# Tuning a minibinder against a Bacteroidales HU domain-containing protein

The target is an HU domain-containing protein from Bacteroidales.

Target sequence: MNKKELIRAISRELNPPMSQDKITLILDKAVEITKRTLATGEPVKWAGFGSFVLKDVPPRYYYSTKQKKYTTSKGSKRITFVPSRAK

Starting binder: MSEKKIISQLFALILYELIKSEEDGDYENIESAFAALFDAAISSSDNPDAKRKARRYVREVLREIRKDKDDKDTEEVMEILRRAFGKIVNILW

Backbone model:
């Protein structure tokens, strides 16, 4: 299911139905807020499912298919997901 | 549509958009992040047969991506994983 399909499904399941434009704004804001929260170093947690976190990724040497050569990545912080393993 | 299915698809959307907004791709991080999302979705299902089928499918998807990873850029891998997650949630619910 892509973004448009999910927005449509949410709109139909609410009573009263919510406009797809409003749902789009909420989802876009959720992504924006999640990104901003992670930038401060704070995880975004969803109880019973998992968390969005920043993870430190060390520098590494790898073959870049885009550049078609070996290159060295910088150490960086990367967005990832960690499951809660509630079961 | 079940609440668990909606939540799982919402998290897949958010993860996809967050990683897509990163300027440089990291193949191993992308694969690891989506693998964690697959695990969370599967763990939330109460149907043992569906969970088993979904785990088998995840293993096959990851094997195929790893087999040809030098021939794919990170955006291509992200699309494969996003589509695979859509199939996972349909197996689960």

Every structure and binding outcome here is a computer prediction, not a measurement.

## Round 1: A40F

Q: The binder's Ala40, in helix 2, rests against the target's Phe49, Phe81 and Pro83. What happens with phenylalanine there?

A: Predicted affinity is lower, and the model cannot place the binder reliably. The ring is probably too big for the space. The starting design remains the current lead.

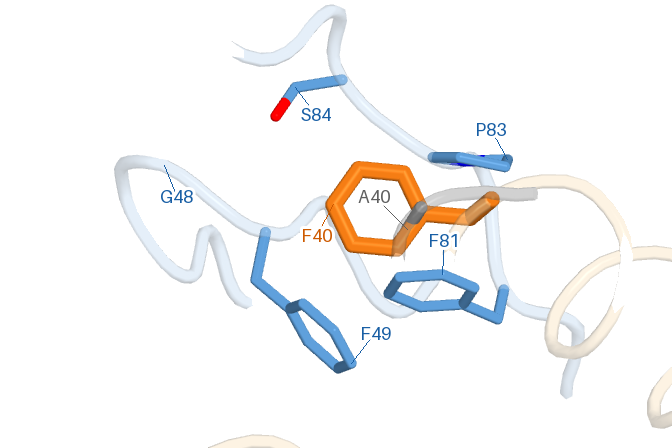
A40F near target Phe49, Phe81 and Pro83, with the old side chain gray, the new one orange and target residues blue. Dashes in these pictures mark polar contacts in a single prediction; the description keeps to bonds found in a majority of the models.

## Round 2: Q9H + A33N + K72D

Q: Binder Gln9, in helix 1, touches target Met1. Binder Ala33, in helix 2, grazes target Thr80 and Phe81, while loop residue Lys72 has no lasting contact. How do these swaps fare together?

A: The trio is predicted to be beneficial and becomes the current lead. Binder Asn33 hydrogen-bonds to the target backbone at Ile79 and Phe81 and lies against Thr80. Binder His9 adds target Leu6, and Asp72 stays clear of the interface. An amide suits the exposed backbone of a strand, so Asn33 is a plausible contributor, though this round cannot assign credit.

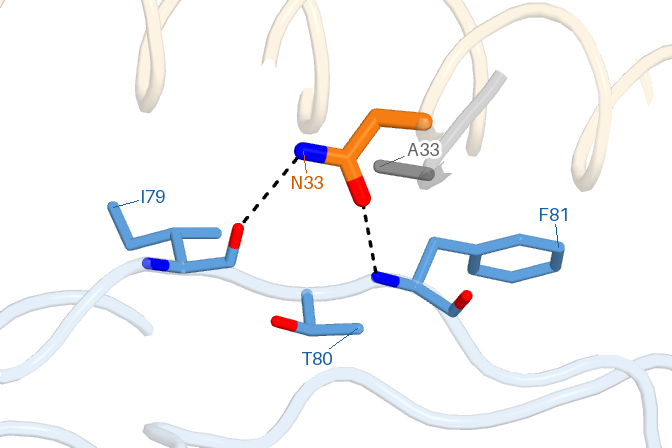
A33N beside target Ile79, Thr80 and Phe81.

## Round 3: F11L

Q: Binder Phe11, in helix 1, sits among the target's aromatic Trp46, Phe49, Phe52 and Phe81. What does leucine do in its place?

A: Predicted affinity is higher, and the swap is kept. Leu11 retains the same partners, while binder Leu10 and Ile14 now reach target Trp46, and binder Lys4 meets target Phe49 as binder Leu37 leaves it. A smaller hydrophobic residue may let the helix settle closer.

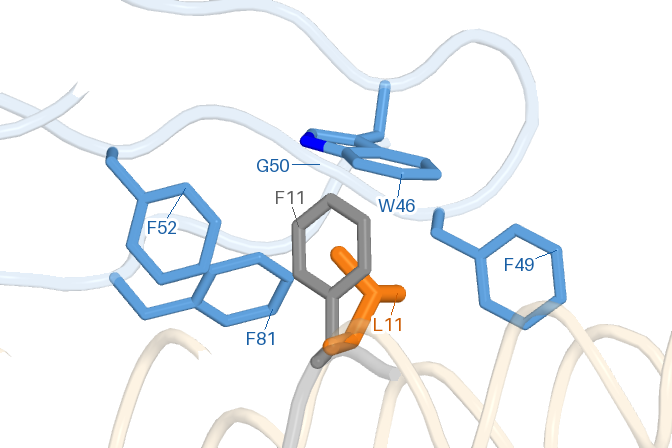
F11L among target Trp46, Phe49, Phe52 and Phe81.

## Round 4: E22R + N29G + A41V

Q: The binder's loop residue Glu22 touches target Ile79 and hydrogen-bonds to its backbone. In helix 2, Asn29 leans on target Arg78 and Ala41 brushes target Phe49. What if all three change?

A: The set is predicted to be deleterious and is dropped. Binder Arg22 loses the hydrogen bond and brings positive charge near target Arg78, which Gly29 hardly reaches. Binder Val41 presses on target Phe49. Charge repulsion is a reasonable suspect, but any of the swaps could contribute.

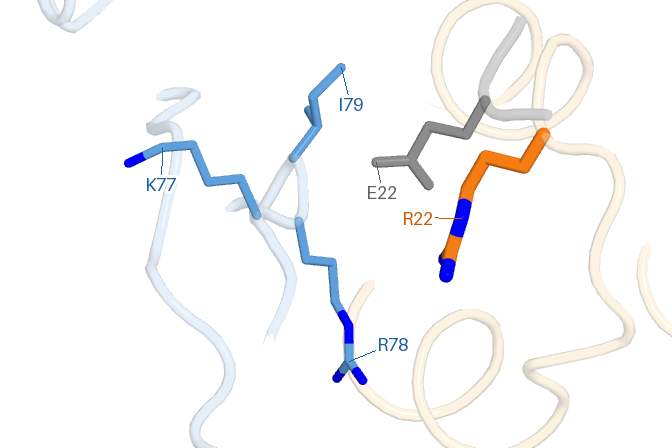
E22R beside target Lys77, Arg78 and Ile79.

## Round 5: A40H

Q: In the current lead, binder Ala40 contacts target Phe49 and Phe81. How does histidine compare?

A: It gives lower predicted affinity, so alanine stays. His40 hydrogen-bonds to the backbone of target Gly48 and touches Phe49 and Pro83, but both it and binder Ala36 lose target Phe81. The bulkier side chain seems to displace helix 2, costing more than the new bond returns.

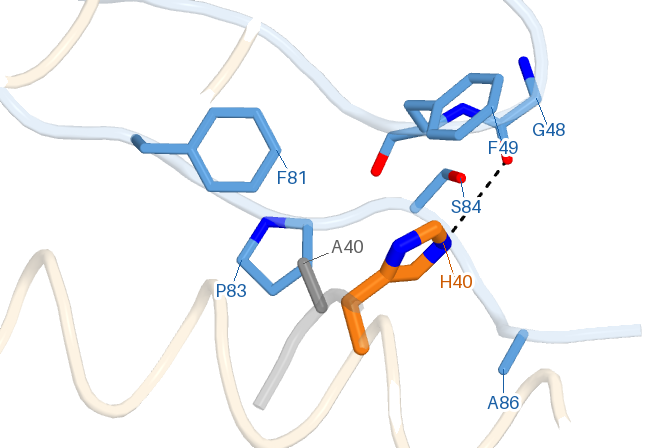
A40H near target Gly48, Phe49, Phe81 and Pro83.

## Round 6: D24F

Q: The binder's loop residue Asp24 forms a salt bridge and a backbone hydrogen bond with target Arg78. What comes of an aromatic ring here?

A: Predicted affinity falls, and Asp24 is retained. Phe24 finds a largely hydrophobic patch on the target, made of Lys35, Leu38, Ala39, Leu54 and Ile79. However, the links to Arg78 disappear, as does binder Glu22's hold on target Ile79. The new packing apparently cannot replace the loop's polar anchoring.

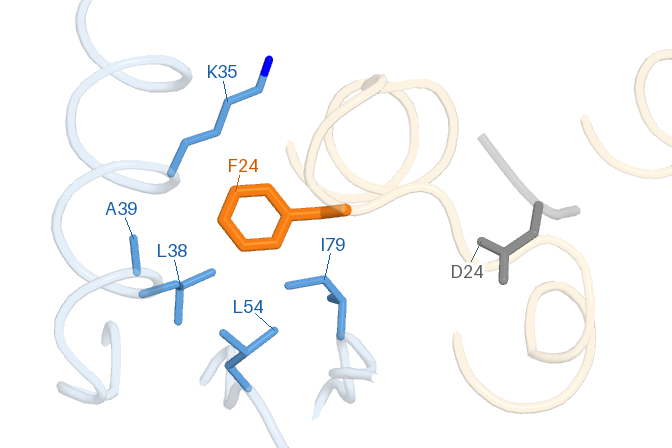
D24F with target Lys35, Leu38, Ala39, Leu54 and Ile79, the old binder superposed on the new pose.

## Round 7: I7F + L18I + N33M

Q: In binder helix 1, Ile7 touches target Trp46 and Phe49, and Leu18 touches target Thr34, Lys35, Phe52 and Ile79. Binder Asn33 bonds to the target's strand backbone. What follows from replacing all three?

A: Predicted affinity is much lower, with no trustworthy binding pose, and the lead stands. Methionine cannot reproduce asparagine's hydrogen bonds, and the other swaps reshape hydrophobic contacts, but their effects cannot be separated.

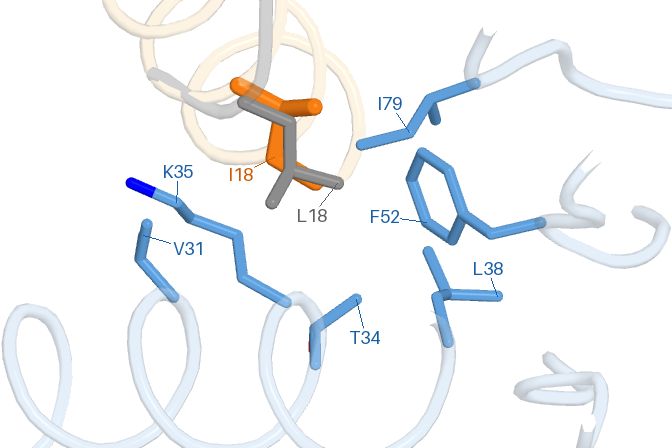
L18I near target Thr34, Lys35, Phe52 and Ile79.

## Round 8: L13F

Q: Binder Leu13, in helix 1, lies against Lys3, Leu6 and Leu27 of the target's helices. How does phenylalanine fare?

A: The swap is predicted to be beneficial and joins the current lead. Phe13 keeps those partners and extends to target Val31, although a few contacts elsewhere fade. This surface appears to have room for a broad hydrophobic ring.

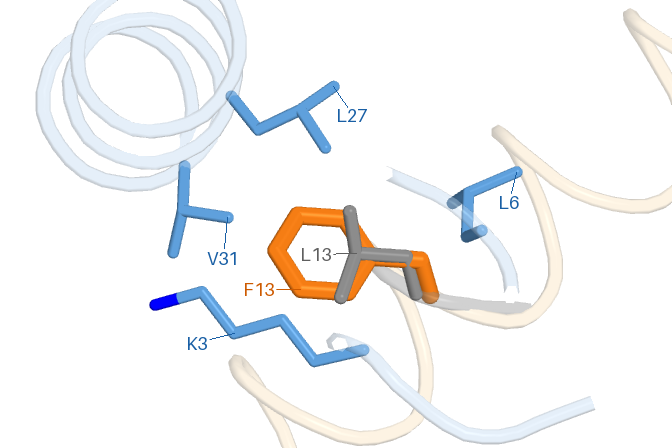
L13F against target Lys3, Leu6, Leu27 and Val31.

## Round 9: A40G

Q: Binder Ala40 meets target Phe49 and Phe81 with just a methyl group. What if glycine removes it?

A: Predicted affinity drops sharply, no dependable pose emerges, and the swap is discarded. Glycine gives up the packing and may loosen the helix. Since phenylalanine and histidine also did worse, alanine looks like the size this spot accommodates.

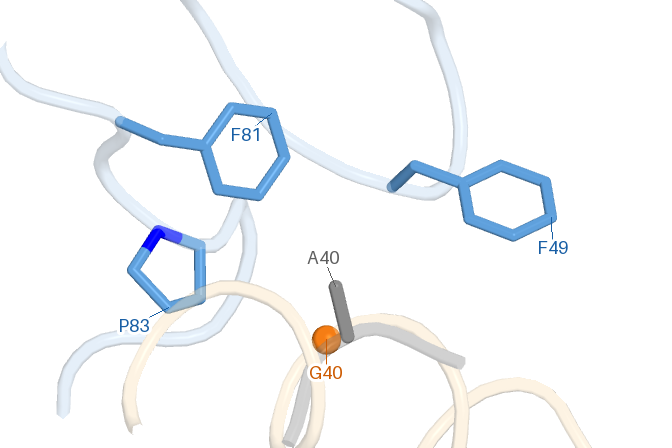
A40G near target Phe49, Phe81 and Pro83, the variant superposed on the earlier design's pose.

## Round 10: N33L

Q: Binder Asn33 touches target Thr80 and hydrogen-bonds to the backbone of Ile79 and Phe81. What does the similarly sized leucine do?

A: It is predicted to be strongly deleterious, so asparagine stays. Leu33 still touches target Thr80, but the hydrogen bonds are gone. Binder Asp24 also loses its backbone bond to target Arg78, and binder Asp26 and Glu28 lose salt bridges to target Arg60. This lone swap suggests that the strand needs a polar partner here.

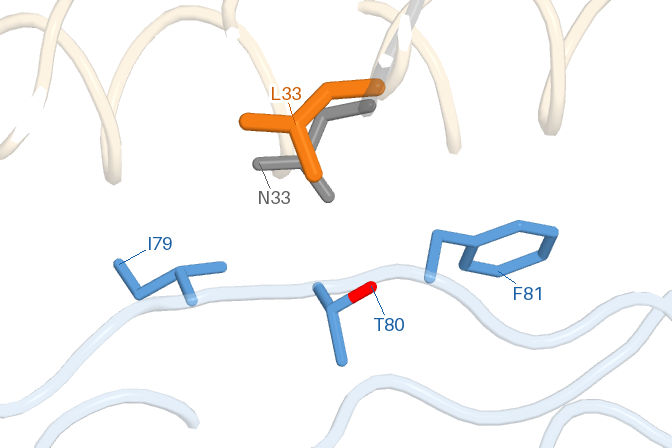
N33L beside target Ile79, Thr80 and Phe81.

## Round 11: T74H

Q: Binder Thr74, in helix 4, makes no persistent contact with the target. Does histidine change anything?

A: The swap is predicted to be neutral and is not adopted. His74 makes no steady contact either. The salt bridges from binder Asp26 and Glu28 to target Arg60 vanish at no evident cost, hinting that they contribute little.

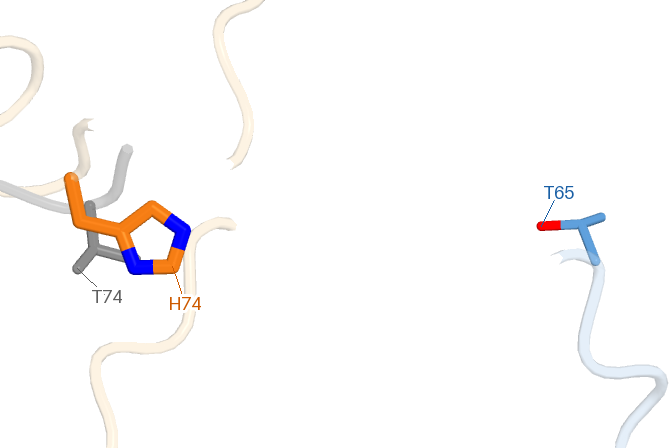
T74H shown with target Thr65.

## Round 12: I14L

Q: Binder Ile14, in helix 1, nestles against target Trp46 and Phe52. How does its isomer compare?

A: Predicted affinity is about the same, and the lead keeps isoleucine. Leu14 holds both aromatic partners and adds target Ala30 and Val31. Either hydrophobic shape seems to serve, and extra contacts need not bring a gain.

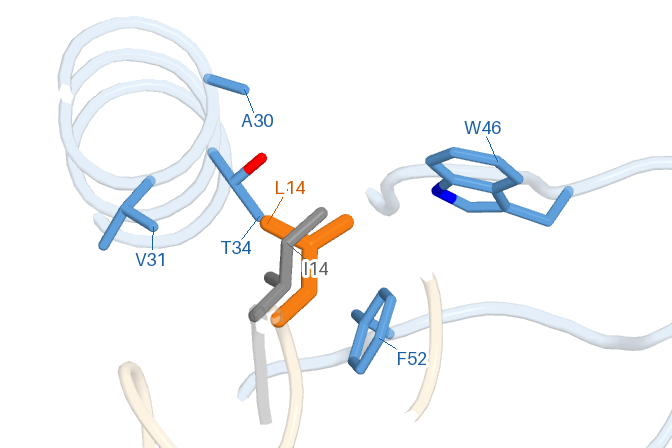
I14L among target Ala30, Val31, Trp46 and Phe52.

## Round 13: D39E + A41L + S43H

Q: Along binder helix 2, Asp39 skims target Pro83, Ala41 skims target Phe49, and Ser43 hydrogen-bonds to target Arg85. What do larger residues at all three sites do?

A: Together they give much lower predicted affinity and are set aside. Binder His43 trades target Arg85 for Ala86, touching it and bonding to its backbone, while Glu39 has no stable partner. Binder Leu41 contacts target Phe49, which binder Lys4 loses. Crowding or the lost Arg85 bonds could be responsible.

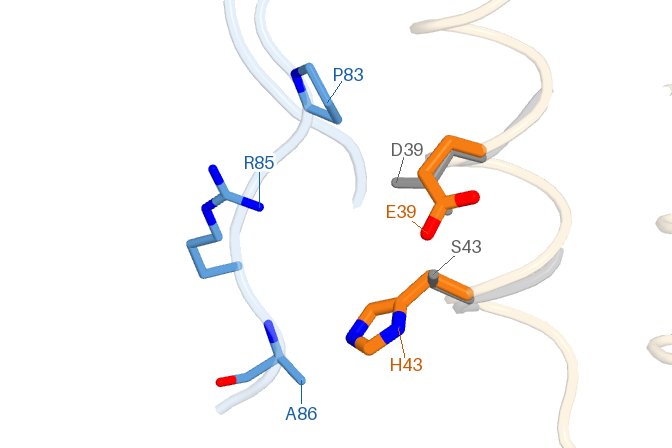
S43H and D39E near target Pro83, Arg85 and Ala86.

## Round 14: L18V + D26E + A36L

Q: Binder Leu18 touches target Lys35, Phe52 and Ile79. The binder's loop residue Asp26 pairs with target Arg60, and Ala36, in helix 2, rests on target Phe81 and Pro83. How does this combination fare?

A: It is predicted to be strongly deleterious, leaving the lead unchanged. Binder Val18 no longer reaches target Phe52, Glu26 switches to target Arg78, and Leu36 keeps alanine's partners. Binder Asp24 loses its backbone bond to target Arg78. Shortening residue 18 may leave a gap, but no swap is tested alone.

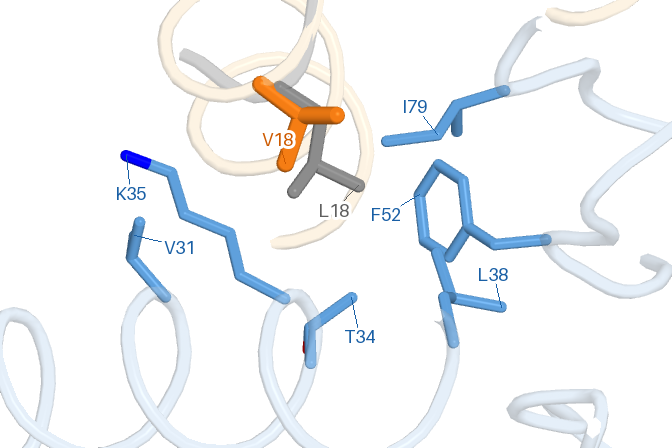
L18V near target Lys35, Phe52 and Ile79.

## Round 15: I14R

Q: Binder Ile14 lies against target Trp46 and Phe52. What happens with arginine?

A: Predicted affinity is far lower, the model finds no convincing pose, and the swap is rejected. Leucine was tolerated, so the likely problem is burying a long, charged side chain in a hydrophobic site.

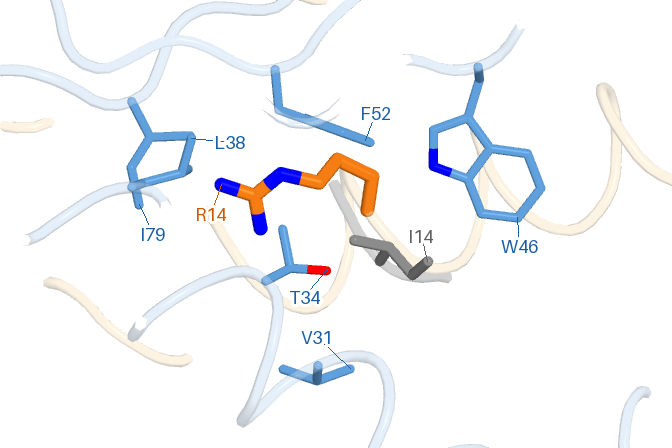
I14R near target Val31, Trp46 and Phe52, the variant superposed on the earlier design's pose.

## Round 16: A41L

Q: Binder Ala41 only just reaches target Phe49. What does leucine do on its own?

A: It lowers predicted affinity steeply, and alanine stays. Leu41 packs against target Phe49 while binder Lys4 loses that contact, as in round 13. This swap alone could explain that round's decline. Bulk here may disturb how the binder's helices meet Phe49, though such modest contact changes do not fully explain the loss.

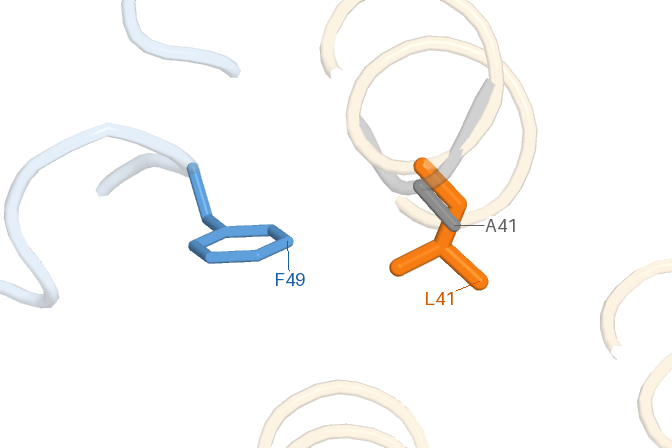
A41L beside target Phe49.

## What this target wants

The best design carries Q9H + F11L + L13F + A33N + K72D. Its predicted affinity is much higher than the starting binder's, and its interface is modelled with confidence.

Final binder: MSEKKIISHLLAFILYELIKSEEDGDYENIESNFAALFDAAISSSDNPDAKRKARRYVREVLREIRKDKDDDDTEEVMEILRRAFGKIVNILW

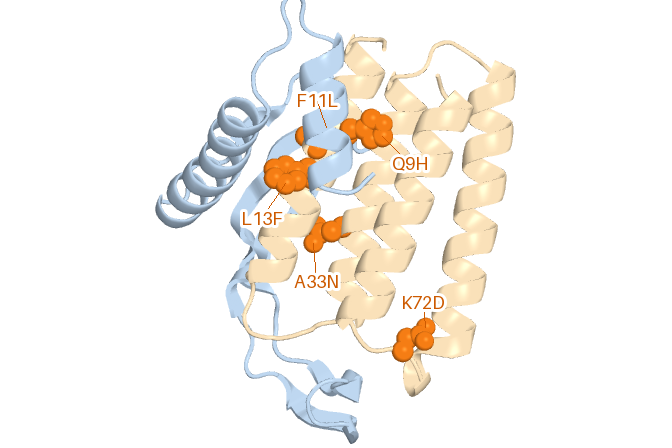
The final complex, with the target pale blue, the binder pale orange and side chains that differ from the start as orange spheres.

The predictions favor a hydrophobic face on binder helix 1, where Ile7, Leu11, Ile14, Leu15 and Leu18 cover the target's Trp46, Phe49 and Phe52. Leucine is preferred over phenylalanine at 11, and either isoleucine or leucine suits 14. At 13, phenylalanine is favored, reaching target Leu6, Leu27 and Val31.

Along the target's Arg78 to Phe81 strand, they favor polar partners: binder Asn33 for backbone hydrogen bonds, and an acidic loop with Glu22 and Asp24 near target Arg78. Near target Phe49, they favor alanine at binder positions 40 and 41.

The changes they disfavor are rings or glycine at 40, leucine at 41, arginine at 14, and hydrophobic replacements for Asp24 or Asn33. Positive charge at 22 and β-branched residues at 18 also look risky, though these appear only alongside other swaps.